How does a small protein hold on to a surface that is part helix and part loop, with charged groups and exposed backbone scattered among nonpolar side chains? Any polar group it covers gives up water and needs a new partner. That is the problem posed by this HIT domain-containing protein from Bacteria candidate phyla, and the binder facing it is a 91-residue minibinder. All the structures and outcomes here come from prediction, and none from experiment.

The target: MQIKYHDIVAHNLKYNLCPFCDMPPKFILESSQYFFVTLARAPYIKDHLLIIPHRHVVLFNDLSTKEVKDLMSLVSKRDDFLHQTHSDINLLLRDGFVGGKVGKSVNHMHFHLIPDLAIGHEEKSGTEREFLSEKEYLKRIQTIKKTCKSSQE

The starting design: MKKDLEKMTSKEKVKLFLKLLKEEGASEKTIKDFLEYVKERGGNVSLKNMPIFVGEPSEENMKDYKKVISKIDPEKGEDVEEQYKEWKELQ

Modelled complex:
């Protein structure tokens, strides 16, 4: 039985759980001093990346200047990486709280890099997402790690 | 107690949780699993989601973790068993 993203979100809200706090290292593509990069577990599209602060911060203005600089460095790096195999990248932050008007599902800040998808125009991609099994998630993470190491040269 | 945790560093949180685990008579397995969870994250832990996101909890871990969580946040401690059952249904 496939787990629906909505059911995961509802459970987390009920018990005040955060899927991004204490993220298992096996799911992390890269870490900086203040942020880590991961693959979206309920992706809109292939190679949908997230850049997420280590600490549980919700709003963009709660970041320190050092954190903002670190975030933008990672965003720039991963945007460049995605452009090697994708034409257009959405750089998206839903800056608010769960239950607000921007459709944020997790309060913990997460900066999206979404390649080659018109956000807001494709109803299926924005509303019906599969929560990847751990096996499939790890497989995709390892593939990206391999590609990243190859492109560092 | 909850407010105090938010002001603590990861190192301070780990020391507190380990101390409480030992004081509450947690098994050697639970202590080992907790330390491995911390090691896997390079010592950078919030412990916000305990016990559900401390690896895959066993019945033994859950029993031991419930005691510690109940001391830190009694309201959350009361919910641990139901939270775990519901979490399992989503896996």
């Amino acid at each position: 039985m496939q787990i629906k993203y909505h059911d995961i979100v509802a459970h987390n809200l009920k018990y005040n759980l955060c899927p991004f706090c204490d993220m298992p290292p096996k799911f992390i593509l890269e870490s900086s001093q203040y942020f880590f990069v991961t693959l979206a577990r309920a992706p809109y599209i292939k190679d949908h990346l997230l850049i997420i602060p280590h600490r549980h911060v919700v709003l963009f203005n709660d970041l320190s200047t050092k954190e903002v600089k670190d975030l933008m460095s990672l965003v720039s790096k991963r945007d460049d990486f995605l452009h090697q195999t994708h034409s257009d990248i959405n750089l998206l932050l839903r800056d608010g709280f769960v239950g607000g008007k921007v459709g944020k599902s997790v309060n913990h800040m997460h900066f999206h890099l979404i390649p080659d998808l018109a956000i807001g125009h494709e109803e299926k991609s924005g509303t019906e997402r599969e929560f990847l099994s751990e096996k499939e998630y790890l497989k995709r993470i390892q593939t990206i790690k391999k590609t990243c190491k190859s492109s560092q040269e | 107690m909850k407010k105090d945790l938010e002001k603590m560093t990861s190192k301070e949180k780990v020391k507190l949780f380990l101390k409480l685990l030992k004081e509450e008579g947690a098994s050697e397995k639970t202590i080992k699993d907790f330390l491995e969870y911390v090691k896997e994250r390079g010592g950078n832990v919030s412990l916000k989601n305990m016990p559900i996101f401390v690896g895959e909890p066993s019945e033994e871990n859950m029993k031991d973790y419930k005691k510690v969580i109940s001391k830190i946040d009694p309201e959350k401690g009361e919910d641990v068993e139901e939270q775990y059952k519901e979490w399992k249904e989503l896996q």

Each candidate is made from the working design, the best so far, and compared with it.

## Exchanging rings

What happens with Y37->H/L90->F? The binder's Y37 hydrogen-bonds to and rests against target D22, while its L90 lies on target D7, I8 and H11.

The candidate is a poorer predicted binder, and no reliable pose emerges. Histidine may lack tyrosine's reach, or phenylalanine may fit badly in leucine's place.

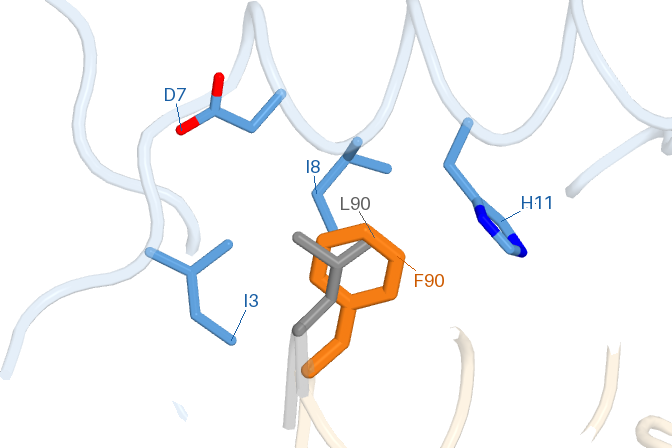
L90->F is overlaid on the working design's pose near target D7, I8 and H11, with the old side chain gray, the new one orange and target residues blue. In every panel, a dashed line is a polar contact in that particular model; the text follows the consensus of the predictions, so the two can differ.

## The end of helix 4

How does E86->D/L90->Q fare? Binder E86 forms a salt bridge with target K14 and both hydrogen-bonds to and packs against target Y15. L90 supplies nonpolar contact around target H11.

It comes out behind in the prediction, with its placement uncertain. Either the shorter acid or the loss of leucine's greasy surface could be responsible.

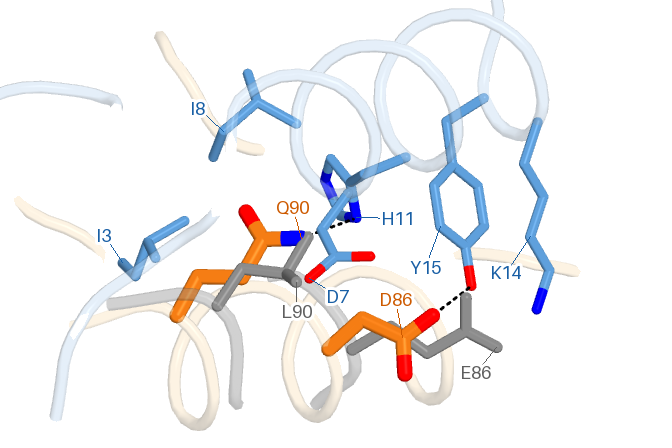
E86->D/L90->Q is shown with target D7, I8, H11, K14 and Y15.

## Polar to nonpolar

Does the site suit E40->L/R41->L/S46->A? Binder E40 and R41 lie against target P25. R41 also packs on target D22 and bonds to its backbone, and S46 hydrogen-bonds to the same aspartate.

The combination is computed to be unfavorable and yields no dependable pose. Leucine and alanine side chains cannot hydrogen-bond, which plausibly leaves D22 short of partners.

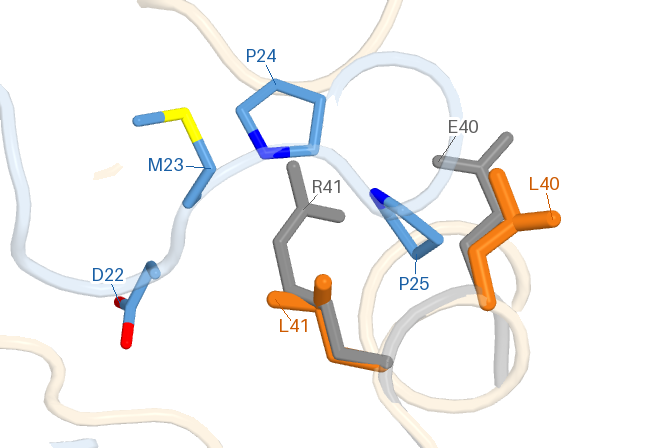
R41->L and E40->L are overlaid on the working design's pose near target D22, M23, P24 and P25.

## Two smaller side chains

What about F53->T/E86->D? Binder F53 leans on target L17, and E86 engages target K14 and Y15.

This is a better predicted binder and becomes the working design. T53 has no lasting contact with the target, while D86 keeps the salt bridge, hydrogen bond and packing. The contacts do not explain the gain. Aspartate evidently can serve here, which shifts suspicion for the second candidate toward L90->Q.

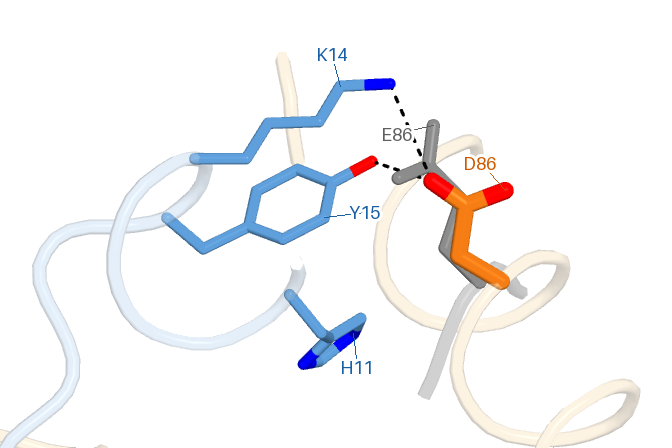
E86->D is shown with target H11, K14 and Y15.

## A glycine and two longer side chains

Where does E40->G/D79->E/Q83->R lead? Binder E40 now only grazes target P25, and D79 and Q83 both pack against target Y15.

The candidate comes out far ahead in the prediction, and all three changes are carried forward. G40 still grazes P25, and E79 stays on Y15. R83 packs on Y15 and target L17 and makes a backbone hydrogen bond with Y15, so its long side chain may help cover this patch. Binder R41 shifts from target D22 to I28 and the backbone of M23. No single change can claim the gain.

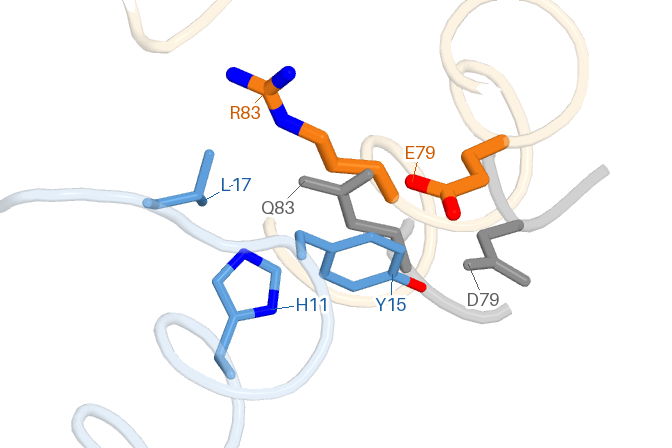
Q83->R and D79->E are shown with target H11, Y15 and L17.

## Rearranging charge

Is N44->D/L47->R/E79->R a help or a hindrance? Binder N44 touches and hydrogen-bonds to target H54, L47 bonds through its backbone to target D22, and E79 lies on target Y15.

The prediction puts it far behind, without a trustworthy pose. Two new charges may disturb the binder's loop, and the reversal at 79 places a positive charge a helical turn from its own R83.

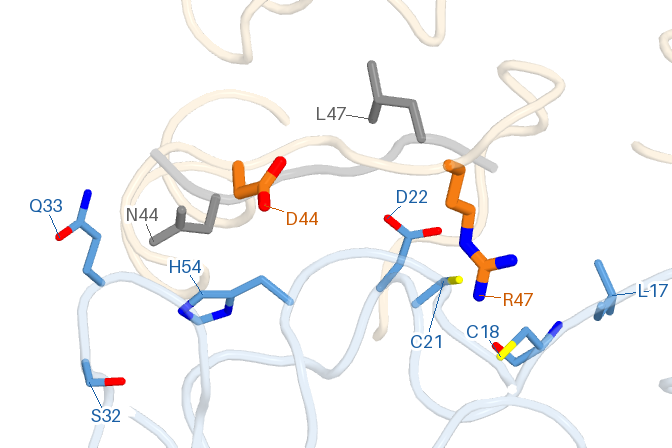
L47->R and N44->D are overlaid on the working design's pose near target C21, D22 and H54.

## Two bases and an amide

What follows from R41->E/N44->L/K48->Y? Binder R41 spans target P25 and I28 and bonds to the M23 backbone. N44 meets target H54, and K48 rests on target C21 and H56.

The result is a much poorer predicted binder that cannot be placed with confidence. Glutamate cannot donate arginine's hydrogen bond, and losing two positive charges near target D22 may add to the cost.

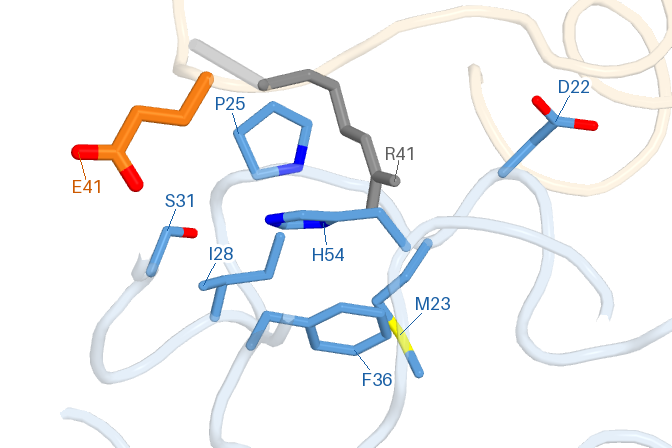
R41->E is overlaid on the working design's pose near target D22, M23, P25 and I28.

## Loop and helix together

How does the site respond to N44->G/T53->F/E82->D? Binder N44 hydrogen-bonds to target H54, and T53 has no steady partner. E82 forms a salt bridge with target K14 and a backbone hydrogen bond with Y15.

The set is computed to be favorable and gives the new working design. G44 only brushes H54, the restored F53 has no steady contact, and D82 keeps just the bond to Y15. Binder Y37 and R41, however, regain packing on target D22, and R41 reaches target S31. Glycine may let the loop settle differently, though its share is not isolated.

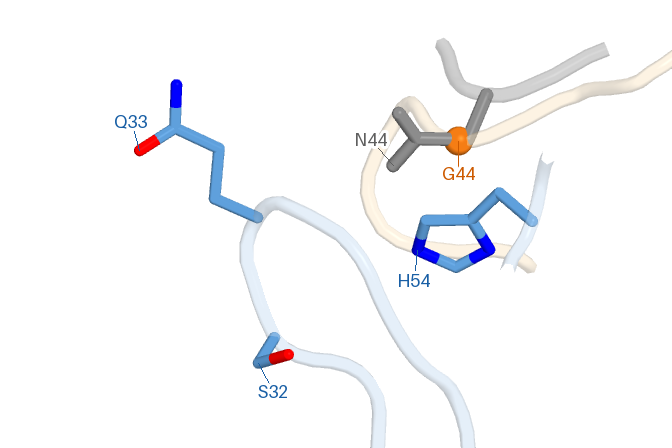
N44->G is shown with target S32, Q33 and H54.

## Beside the cysteines

What does N49->H/E89->N do? Binder N49 packs on target L17 and hydrogen-bonds to the backbone of C18 and C21. E89 makes no regular contact.

It is computed to be strongly unfavorable. N89 stays clear of the target, while H49 bonds to the backbone of target N16 and C18 and packs on L17, C18 and C21. Binder S46 and K48 lose their backbone bonds to target D22, suggesting that the larger ring displaces the loop.

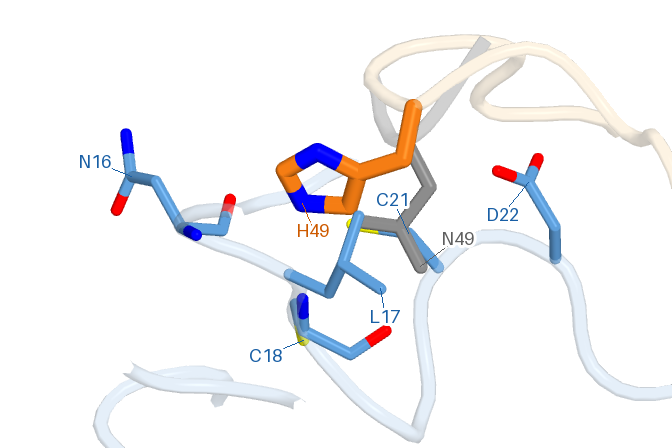
N49->H is shown with target N16, L17, C18, C21 and D22.

## More hydrophobic surface

Can R41->L/S46->Y/N49->M serve this site? Binder R41 contacts target D22, M23, P25, I28, S31 and H54. S46 touches target C21 and bonds through its backbone to D22, and N49 bonds to the target's cysteine backbones.

This one falls far behind in the prediction, with no credible pose. Leucine and methionine probably leave target backbone groups unpaired, and tyrosine may crowd serine's place.

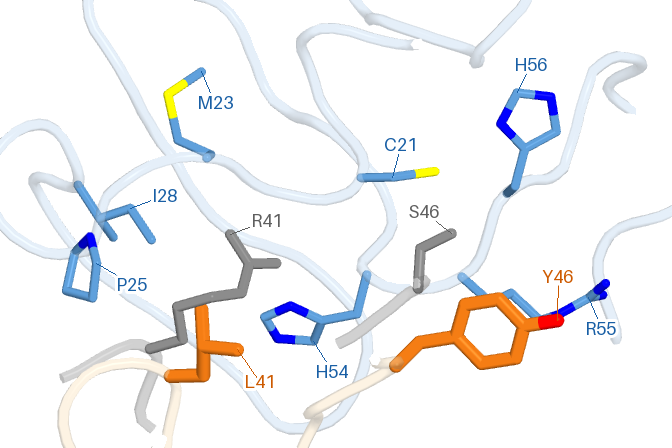
R41->L and S46->Y are shown with target C21, M23, P25, I28 and H54.

## Aliphatic swaps

How much does V45->L/L90->I matter? Binder V45 skims target D22 and H54, and L90 sits on target D7 and H11.

The pair makes a poorer predicted binder. I90 keeps those contacts and adds target K4, while L45 skims only H54. Binder Y37 and R41 stop packing on D22, and R41 loses its bond to H54. The larger loop residue may nudge its neighbors, or beta-branched isoleucine may suit the helix less well.

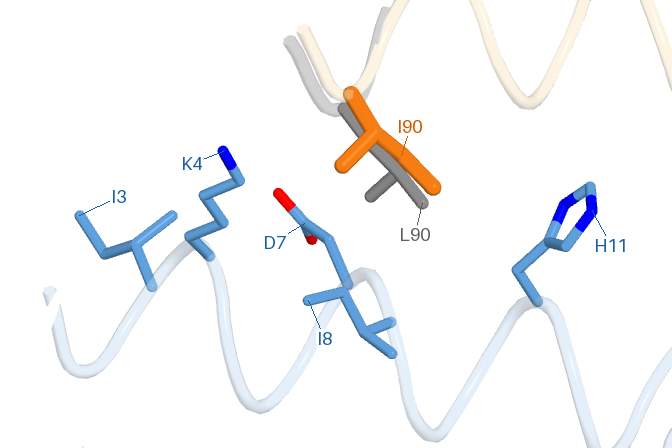
L90->I is shown with target K4, D7 and H11.

## Along one helix face

What comes of E79->I/R83->N/L90->I? Binder E79 and R83 cover target Y15, with R83 also bonding to it and reaching L17. L90 touches target D7 and H11.

The changes are computed to be very unfavorable. I79 hardly meets Y15, N83 keeps its packing but loses the hydrogen bond, and I90 retains only H11. Binder R41 also leaves target D22 and P25, so the whole binder may sit differently.

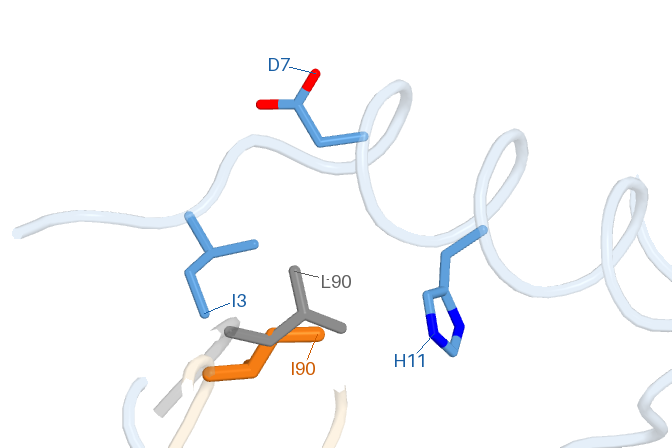
L90->I is shown with target I3, D7 and H11.

## Moving a positive charge

And R83->I/E89->K? Binder R83 bridges target Y15 and L17, whereas E89 has no consistent partner.

The candidate comes out behind in the prediction. K89 finds no partner either. I83 still packs on Y15 but loses L17, and its backbone hydrogen bond moves from Y15 to target H11. Together with the N83 candidate, this suggests that arginine's length is useful.

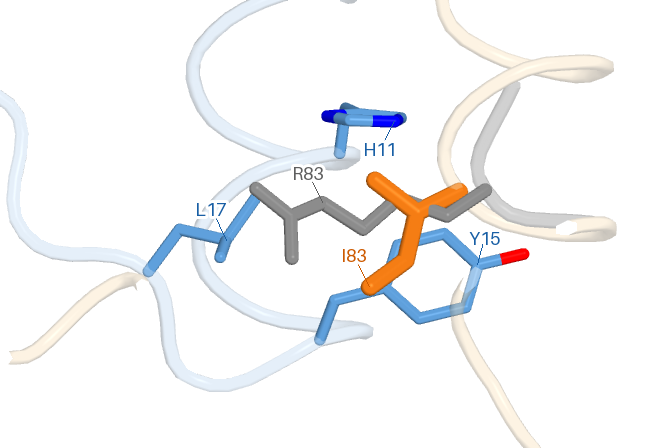
R83->I is shown with target H11, Y15 and L17.

## A serine and two branches

Where does G42->S/K48->T/E79->I land? Binder G42 lightly touches target S31, and E79 rests on target Y15. K48 lies on target C21 and H56, with a backbone bond to D22.

It is a far poorer predicted binder, and its pose is unresolved. Threonine may be too short to replace lysine's packing, although either other change could contribute.

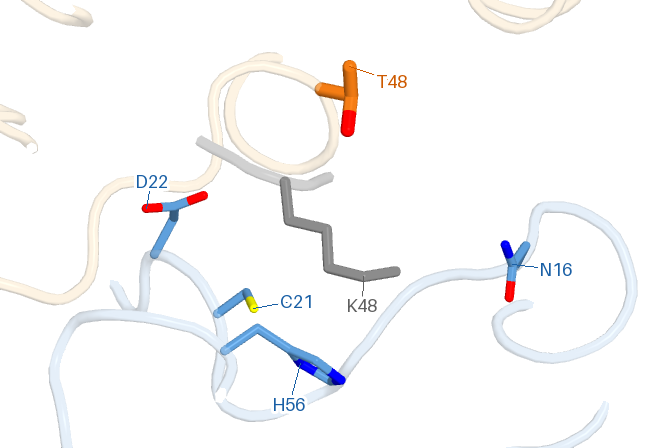
K48->T is overlaid on the working design's pose near target C21, D22 and H56.

## Three aromatic side chains

What is the effect of Y37->F/G40->H/L47->H? Binder Y37 packs on target D22 and P25 and bonds to the D22 backbone. G40 grazes P25, and the L47 backbone bonds to D22.

The prediction leaves it well behind, by a large margin. F37 keeps the packing but, lacking a hydroxyl, loses the bond, and H47 loses steady contact. H40 gains packing on P25 and a backbone bond with target S31, while binder R41 leaves P25 and M23. The added bulk may be displacing the arginine.

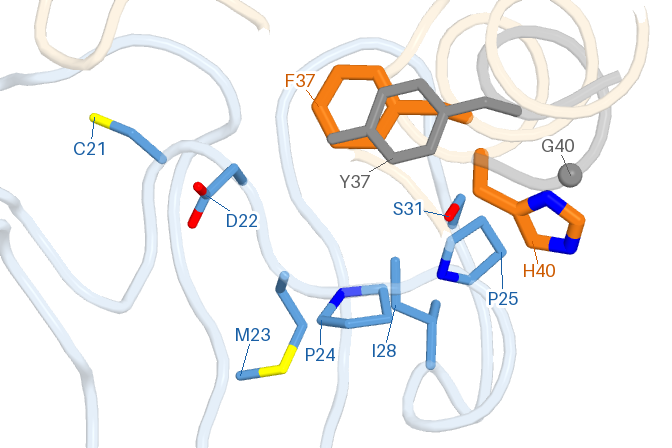
Y37->F and G40->H are shown with target D22, M23, P25 and S31.

## Three small residues

How does G40->L/G42->S/S46->A turn out? Binder G40 and G42 only brush target P25 and S31, respectively. S46 touches target C21 and bonds through its backbone to D22.

This set is computed to be highly unfavorable. L40 reaches target P25, I28 and S31, and S42 reaches target S32 and Q33. But A46 loses the bond to D22, and binder Y37 and R41 lose theirs to the D22 and M23 backbones. The new contacts seem a poor trade for that network.

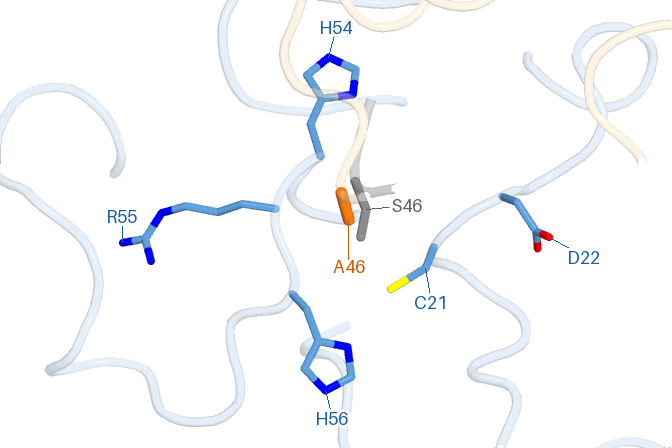
S46->A is shown with target C21, D22, H54 and H56.

## What the target asks for

The best design overall is the eighth candidate, a far better predicted binder than the start, with a confidently modelled interface. Its net changes are E40->G/N44->G/D79->E/E82->D/Q83->R/E86->D.

Its sequence: MKKDLEKMTSKEKVKLFLKLLKEEGASEKTIKDFLEYVKGRGGGVSLKNMPIFVGEPSEENMKDYKKVISKIDPEKGEEVEDRYKDWKELQ

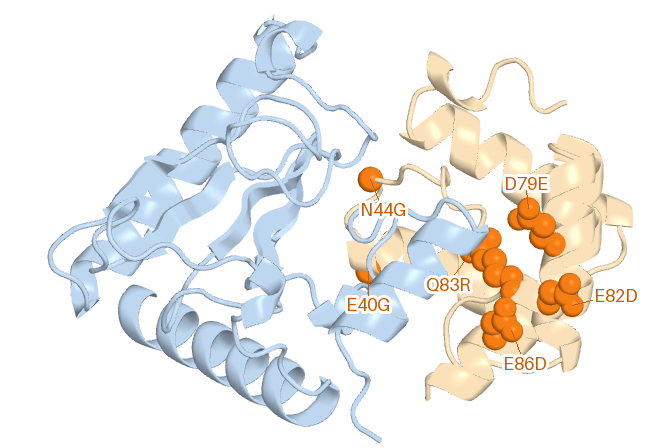
The final complex has the target in pale blue and the binder in pale orange, with side chains that differ from the start as orange spheres.

Because changes always come in groups, the preferences at single positions are inferences. Around target C18 to P25, the predictions favor polar partners: the binder's hydroxyl-bearing Y37, its long, hydrogen-donating R41, and a compact N49 against the cysteine backbones. They favor keeping S46, L47 and K48, whose backbone holds target D22, with glycines leaving room at binder positions 40, 42 and 44.

Around target Y15, they favor a long arginine at binder position 83, acids at 79 and 82, and an acid at 86 to pair with target K14. Leucine at 90 covers target D7 and H11. What they disfavor is removing R41, stripping hydrogen-bonding groups near D22, and adding bulk that gains local contact while unsettling the binder's loop.